# A Nanobody on a Nucleotidyl Transferase: One Substitution at a Time

Target, the putative sugar-phosphate nucleotidyl transferase from Prochlorococcus marinus: MKNEYKALLLSAGLGTRLRPLTNDIPKCLVEINNKPILHMWLDKLQNLEINSVLINTHYLANKVYESIQRWNSKNLKVYTIYEKELIGTAGTLINNLSFFKGSKGLILHADNVTDDDLKELIKAHKNRPSKALITMLTFETENPEQCGVIELDNNNLVKGFYEKISNPPTKLANGAIYAFDEDFIEYLSNFNLEHGDISLDIIPKINGRIFTYKTNSNFIDIGTHTNLKKARELWK

Starting nanobody, with both chains numbered sequentially: QVQLQESGGGLVQPGGSLRLSCAASGSDIPIETMGWYRQPPGKQREWVATIKLYGRPKYADSVKGRFAISRDNAKNTVYLQMNDLKPEDTAVYYCNAKQFDHESWGQGTQVTVSS

Every structure and every change in binding described here is a computer model's prediction; none of it has been measured.

## CDR2 beside E194

Problem: Two basic residues sit near each other in the binder's CDR2. What happens when R56H/K58L makes one a histidine and the other a leucine?

Solution: Computed binding goes down, so the parent stays as it is. In the parent, K58 forms a salt bridge with the target's E194, while R56 has no lasting contact. The modelled variant has no reliable placement for either new side chain. Leucine carries no charge to offer E194, which may be part of the loss, but the two substitutions are not separated here.

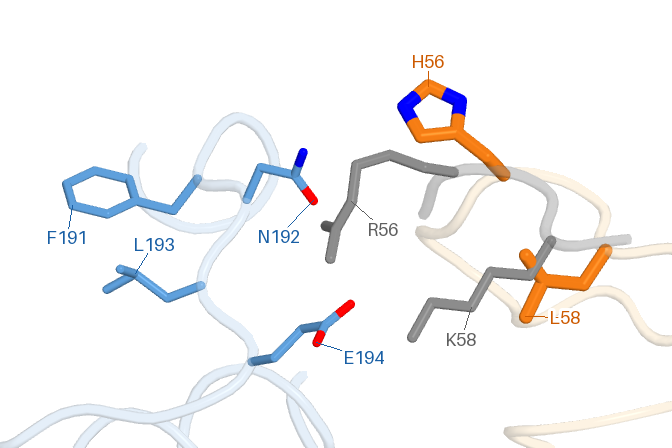
Close-up of R56H/K58L, with old side chains in gray, new ones in orange and the target's F191, N192, L193 and E194 in blue. Each close-up shows one of several predicted models, with close polar atoms joined by dashes; some don't hold up in repeat predictions, and the text doesn't count them.

## CDR1 between Y79 and S98

Problem: I29 is a greasy residue in the binder's CDR1. Does I29V, which trims it slightly, matter?

Solution: Computed binding stays about level, and the parent is kept. I29 only grazes the target's Y79 and F99, and V29 still grazes Y79. Elsewhere, the binder's L53 gains contact with K101 while K58 loses its salt bridge with E194. Valine is nearly as nonpolar as isoleucine, which probably explains why so little changes.

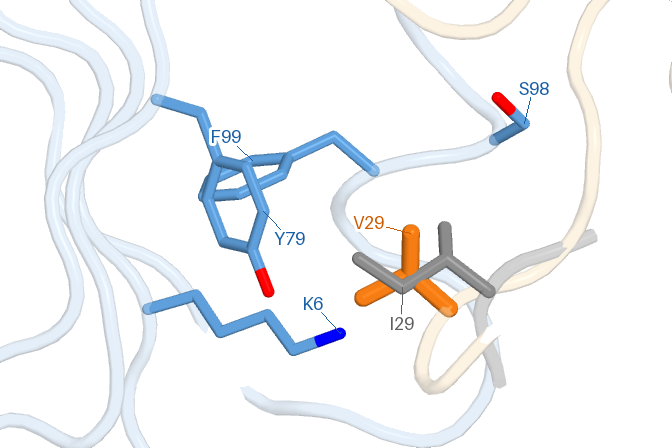
Close-up of I29V near the target's K6, Y79, S98 and F99.

Problem: The next step pairs the same CDR1 trim with a CDR2 change, I29V/R56M. Can methionine stand in for arginine at position 56?

Solution: The variant comes out behind in the prediction, and the parent does not change. Neither new side chain is placed with confidence. Since I29V alone holds level, R56M is the likelier source of the drop. R56 has no steady contact with the target in the parent, however, so the contacts do not say why.

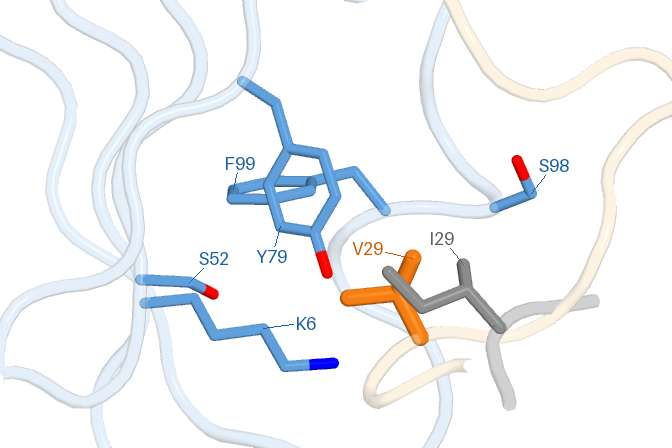
Close-up of I29V from the paired variant, with the target's K6, S52, Y79, S98 and F99.

Problem: E32, also in CDR1, is acidic. E32N keeps a polar side chain but removes the charge. Is the charge needed?

Solution: Apparently not: the prediction is roughly a tie, and the parent is retained. E32 rests against the target's N95, N96 and S98 and hydrogen-bonds to S98, including its backbone. N32 keeps just one hydrogen bond to S98. The binder's D101 gains a bond to the backbone of I81, while K58 loses its salt bridge with E194. A polar group at position 32 may be enough to hold S98.

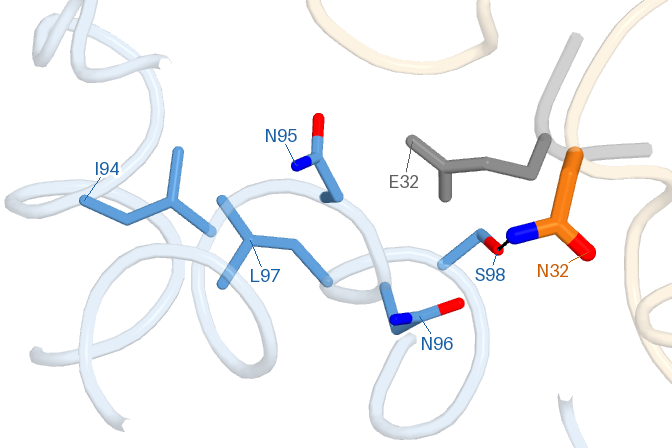
Close-up of E32N beside the target's I94, N95, N96, L97 and S98.

Problem: I29S/E32N repeats that asparagine and also puts a small polar serine at position 29. Does the combination behave differently?

Solution: Again, computed binding barely moves, and the parent carries on. S29 loses the light touch that I29 had on Y79 and F99. N32 both touches S98 and hydrogen-bonds to it, and D101 again gains a bond to the backbone of I81. The contact at position 29 was slight to begin with, so its loss may cost little.

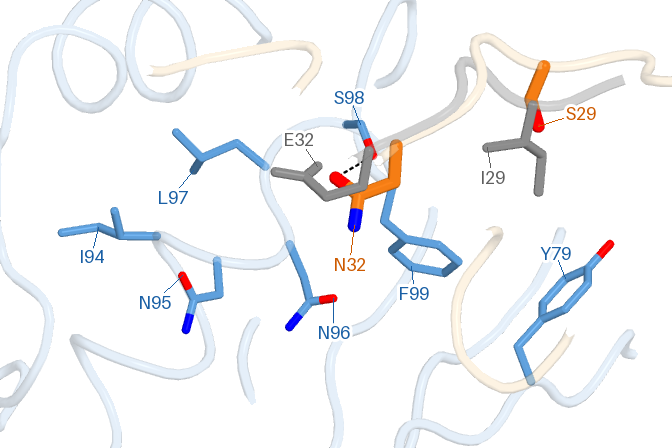
Close-up of I29S/E32N with the target's Y79, I94, N95, N96, L97, S98 and F99.

## Y54 and its neighbours across the loops

Problem: Y54F, in CDR2, removes a hydroxyl but keeps the ring. F100M, in CDR3, swaps a ring for a flexible chain. How does Y54F/F100M fare?

Solution: It comes out behind in the prediction, leaving the parent in place. Y54 lies against the target's L97, I185 and S189, and F100 against L54, Y79 and F99. The model gives no dependable position for either replacement. Both substitutions alter large contact residues, so the loss cannot be assigned to one of them.

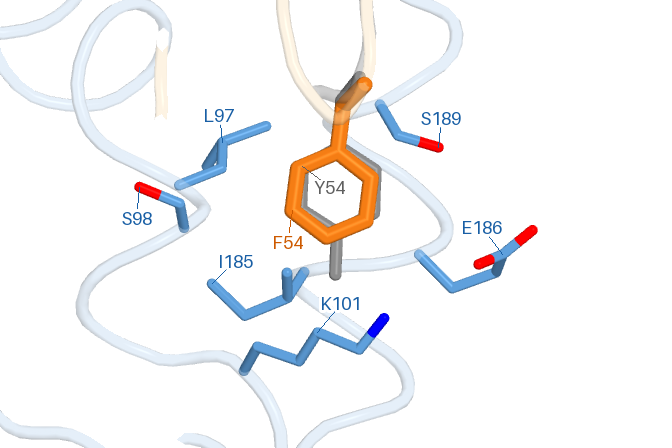
Close-up of Y54F with the target's L97, S98, K101, I185, E186 and S189.

Problem: P30R/Y54S places a positive charge in CDR1 and shrinks the CDR2 tyrosine to serine. Can the interface absorb both?

Solution: Computed binding goes down, and the parent is unchanged. P30 sits against the target's K101, and Y54 covers L97, I185 and S189; neither new side chain settles convincingly. Arginine near K101 sets like charges together, and serine is much smaller than tyrosine. Either could contribute, and this step cannot say which does.

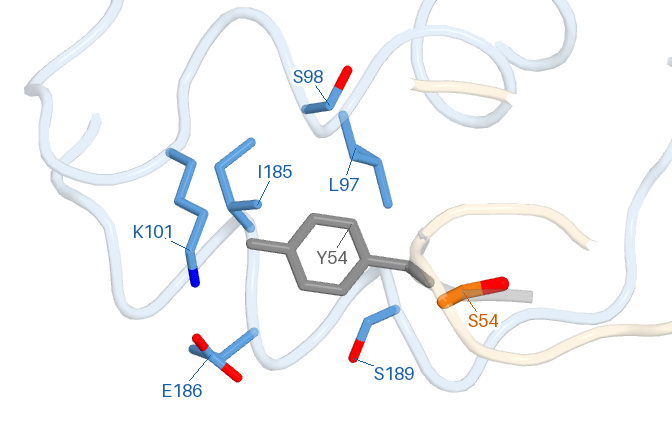
Close-up of Y54S, laid onto the earlier design's pose, with the target's L97, S98, K101, I185, E186 and S189.

Problem: Position 32 returns with a very different side chain. What does E32F, a bulky aromatic, do there?

Solution: The variant falls behind in the prediction, and the parent stands. E32 touches N95, N96 and S98 and hydrogen-bonds to S98, whereas F32 has no trustworthy modelled placement. Phenylalanine's side chain cannot hydrogen-bond in the usual way, which fits the contrast with asparagine at the same position.

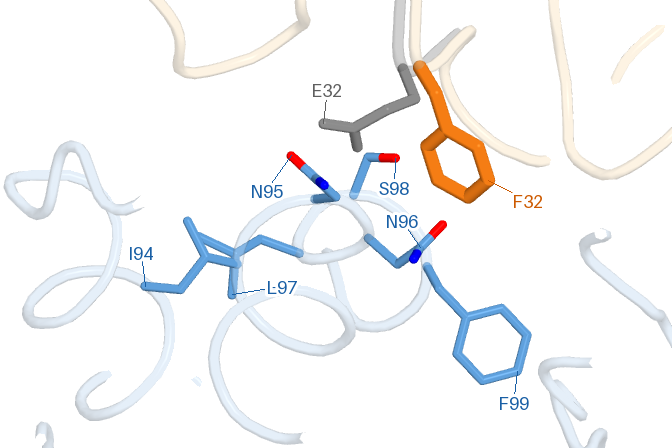
Close-up of E32F with the target's I94, N95, N96, L97, S98 and F99.

Problem: K58G removes the whole CDR2 lysine side chain and changes nothing else. Does the binder miss it?

Solution: Yes, computed binding goes down, and K58 remains in the parent. The lysine's salt bridge with the target's E194 has no possible replacement, because glycine has no side chain. That loss is a reasonable explanation, though a partial one: the same salt bridge also disappears in I29V and E32N, which hold level.

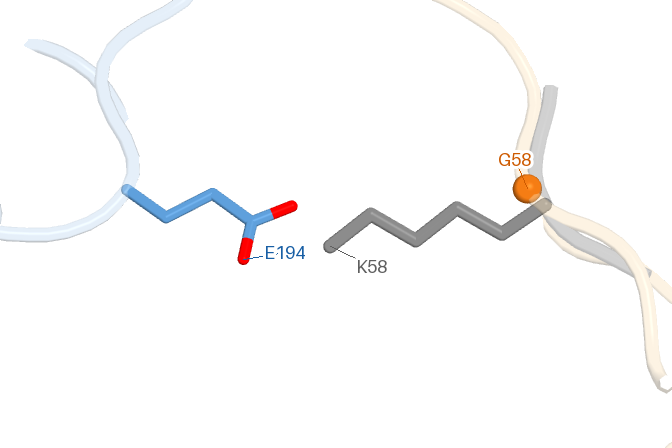
Close-up of K58G beside the target's E194.

Problem: E32G/Y54F strips position 32 bare and takes the hydroxyl from position 54. Is the remaining ring enough?

Solution: Not in this pairing: the variant is behind in the prediction, and the parent is kept. E32's hydrogen bonds to S98 cannot be made by a glycine side chain, and Y54's contacts with L97, I185 and S189 are no longer confidently modelled. The missing polar group at position 32 may be enough to explain the drop, so Y54F remains unjudged.

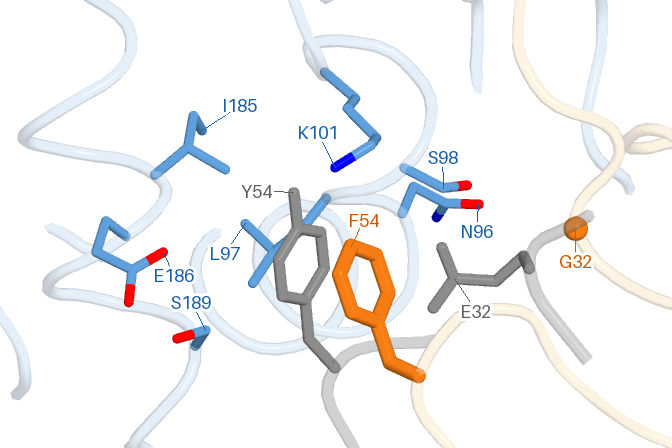
Close-up of E32G/Y54F with the target's N96, L97, S98, K101, I185, E186 and S189.

## CDR3 against the strands

Problem: F100L replaces the CDR3 phenylalanine with a smaller, branched, still greasy residue. Is the ring needed?

Solution: It seems not. Computed binding goes up, and F100L becomes part of the parent. F100 rests on the target's L54, Y79 and F99; L100 keeps L54 and Y79 and exchanges F99 for I81. P30 now also reaches S98, and L53 reaches K101. In return, E32 loses N95, K58 loses its salt bridge with E194, and D101 loses a hydrogen bond to T80. Leucine may simply suit this greasy patch better in size.

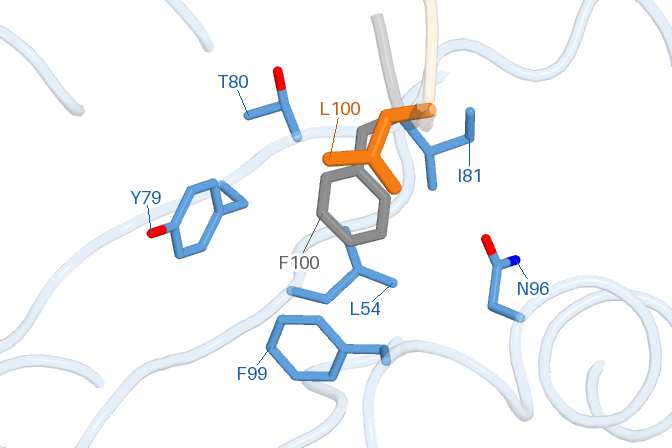
Close-up of F100L with the target's L54, Y79, T80, I81, N96 and F99.

Problem: With leucine now at position 100, does I29V read differently in the new parent?

Solution: No, the two are about even in the prediction, and the parent keeps I29. Isoleucine and valine both sit against the target's Y79, so the contact survives the trim. Their similar nonpolar character again offers a simple explanation.

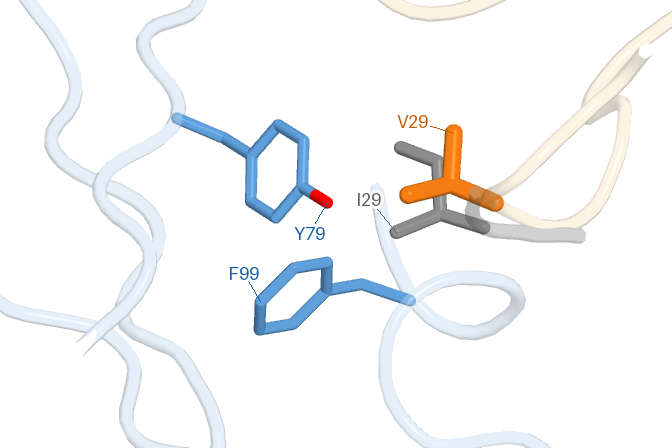
Close-up of I29V with the target's Y79 and F99.

Problem: I29V/Q99V adds a second valine, this time replacing a polar glutamine in CDR3. Does position 99 matter?

Solution: The pair comes out ahead in the prediction, and both substitutions join the parent. V29 touches Y79 just as I29 does. Since I29V alone is level in this same background, the gain appears to depend on Q99V. Yet neither Q99 nor V99 has a steady contact with the target, so the interface does not explain it.

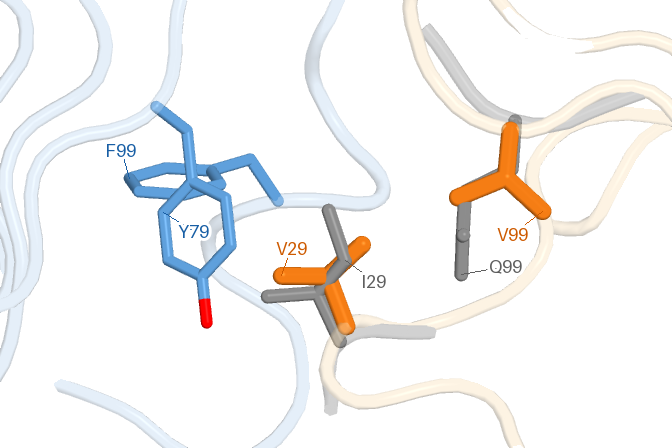
Close-up of I29V/Q99V with the target's Y79 and F99.

## Around S98 and K101

Problem: P30D/E32L moves the acidic group within CDR1, adding one at position 30 and removing one at position 32. Is that exchange tolerated?

Solution: Computed binding goes down sharply, and the parent holds. P30 touches the target's S98 and K101, while E32 touches S98 and hydrogen-bonds to it. Neither D30 nor L32 finds a clear modelled place. Leucine's side chain cannot replace that hydrogen bond, a plausible part of the loss, but the share due to P30D is unknown.

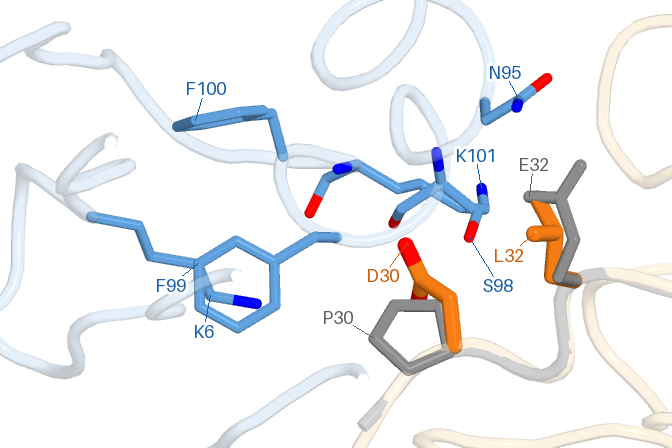
Close-up of P30D/E32L, laid onto the earlier design's pose, with the target's K6, N95, S98, F99, F100 and K101.

Problem: Y54S now comes alone. How much does the CDR2 tyrosine itself contribute?

Solution: A great deal, by this prediction: computed binding drops steeply, and the parent keeps Y54. The tyrosine lies against the target's L97, S98, I185 and S189 and hydrogen-bonds to E182. S54 has no credible modelled pose. Serine is probably too small to cover the same surface.

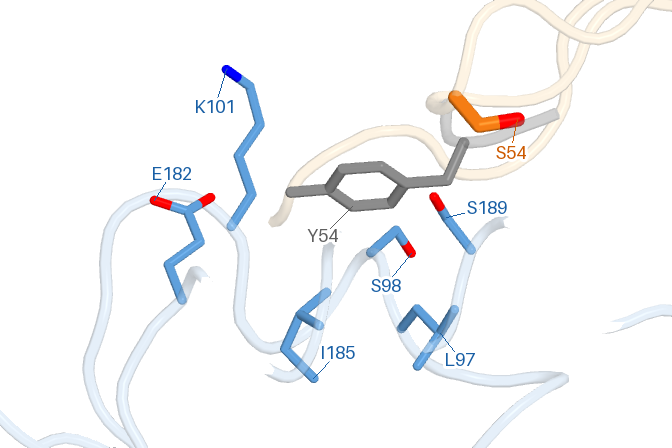
Close-up of Y54S, laid onto the earlier design's pose, with the target's L97, S98, K101, E182, I185 and S189.

Problem: P30W/Y54M brings a large ring into CDR1 and replaces the CDR2 ring with a greasy, flexible chain. Does bulk in both places work?

Solution: The variant lands far behind in the prediction, and the parent is untouched. P30's contacts with S98 and K101, and Y54's with L97, S98, I185, S189 and E182, have no confident counterparts. Methionine lacks tyrosine's ring and hydroxyl, which may hurt, but W30 could be equally responsible.

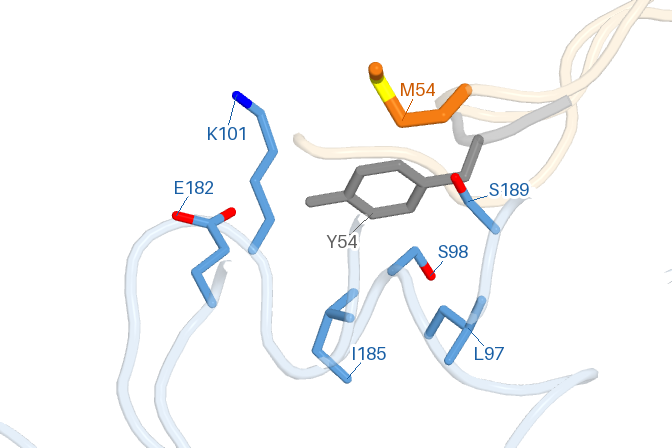
Close-up of Y54M, laid onto the earlier design's pose, with the target's L97, S98, K101, E182, I185 and S189.

Problem: L53F/H102F introduces two phenylalanines, one in CDR2 and one in CDR3. What do the added rings do?

Solution: Computed binding goes up, and both substitutions enter the parent. F53 stays on the target's S98 and K101, as L53 did, and position 102 has no steady contact before or after. K52 gains a hydrogen bond to N95 and K58 regains its salt bridge with E194, while Y54 loses its bond to E182 and L100 its contact with L54. A broader aromatic face beside K101 may help, but the pair is not separated.

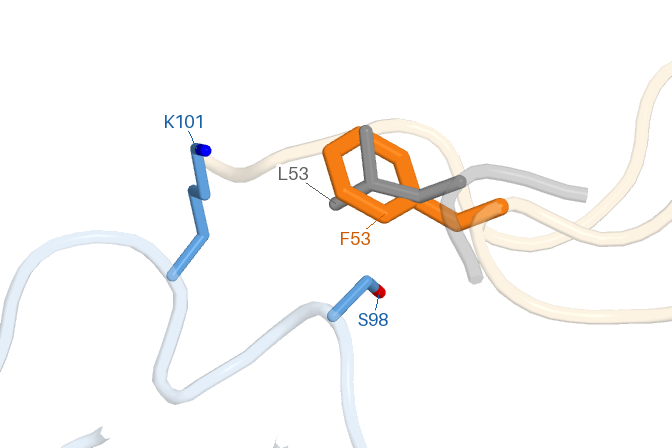
Close-up of L53F with the target's S98 and K101.

## What this target wants from a binder

This last parent, carrying I29V, L53F, Q99V, F100L and H102F, is the best design overall, with a large predicted gain over the start: QVQLQESGGGLVQPGGSLRLSCAASGSDVPIETMGWYRQPPGKQREWVATIKFYGRPKYADSVKGRFAISRDNAKNTVYLQMNDLKPEDTAVYYCNAKVLDFESWGQGTQVTVSS

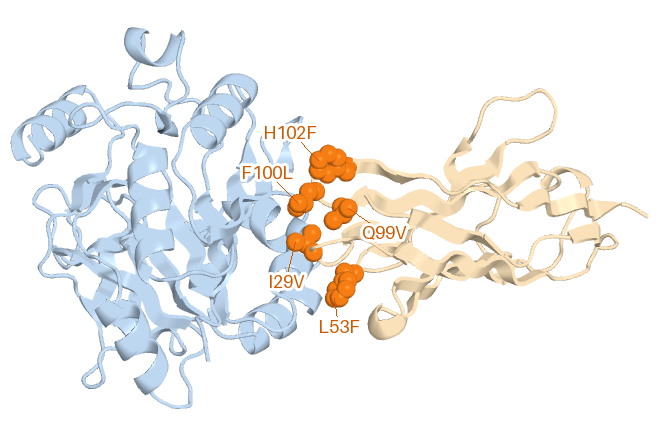
The whole final complex, target pale blue and binder pale orange, with the side chains that differ from the start as orange spheres.

The predictions favor a tyrosine at position 54, against the target's L97, S98, I185 and S189. Serine there is costly by itself; phenylalanine and methionine were tried only alongside other changes. Position 32 favors a polar side chain that can hydrogen-bond to S98: glutamate and asparagine score alike, and phenylalanine falls behind. Position 58 favors lysine, facing E194, over glycine, although its salt bridge comes and goes among the models.

Position 100 favors a compact greasy residue against Y79, with leucine ahead of phenylalanine. Position 29 accepts isoleucine or valine equally. Phenylalanine at 53, near S98 and K101, is promising but was tested only together with H102F. Proline at 30 is best left alone for now, since each replacement came with another risky change.

Positions without steady contacts still deserve care: Q99V appears to help and R56M to hurt, for reasons the contacts do not show. Above all, the predictions advise against shrinking Y54 or giving up the polar group at 32.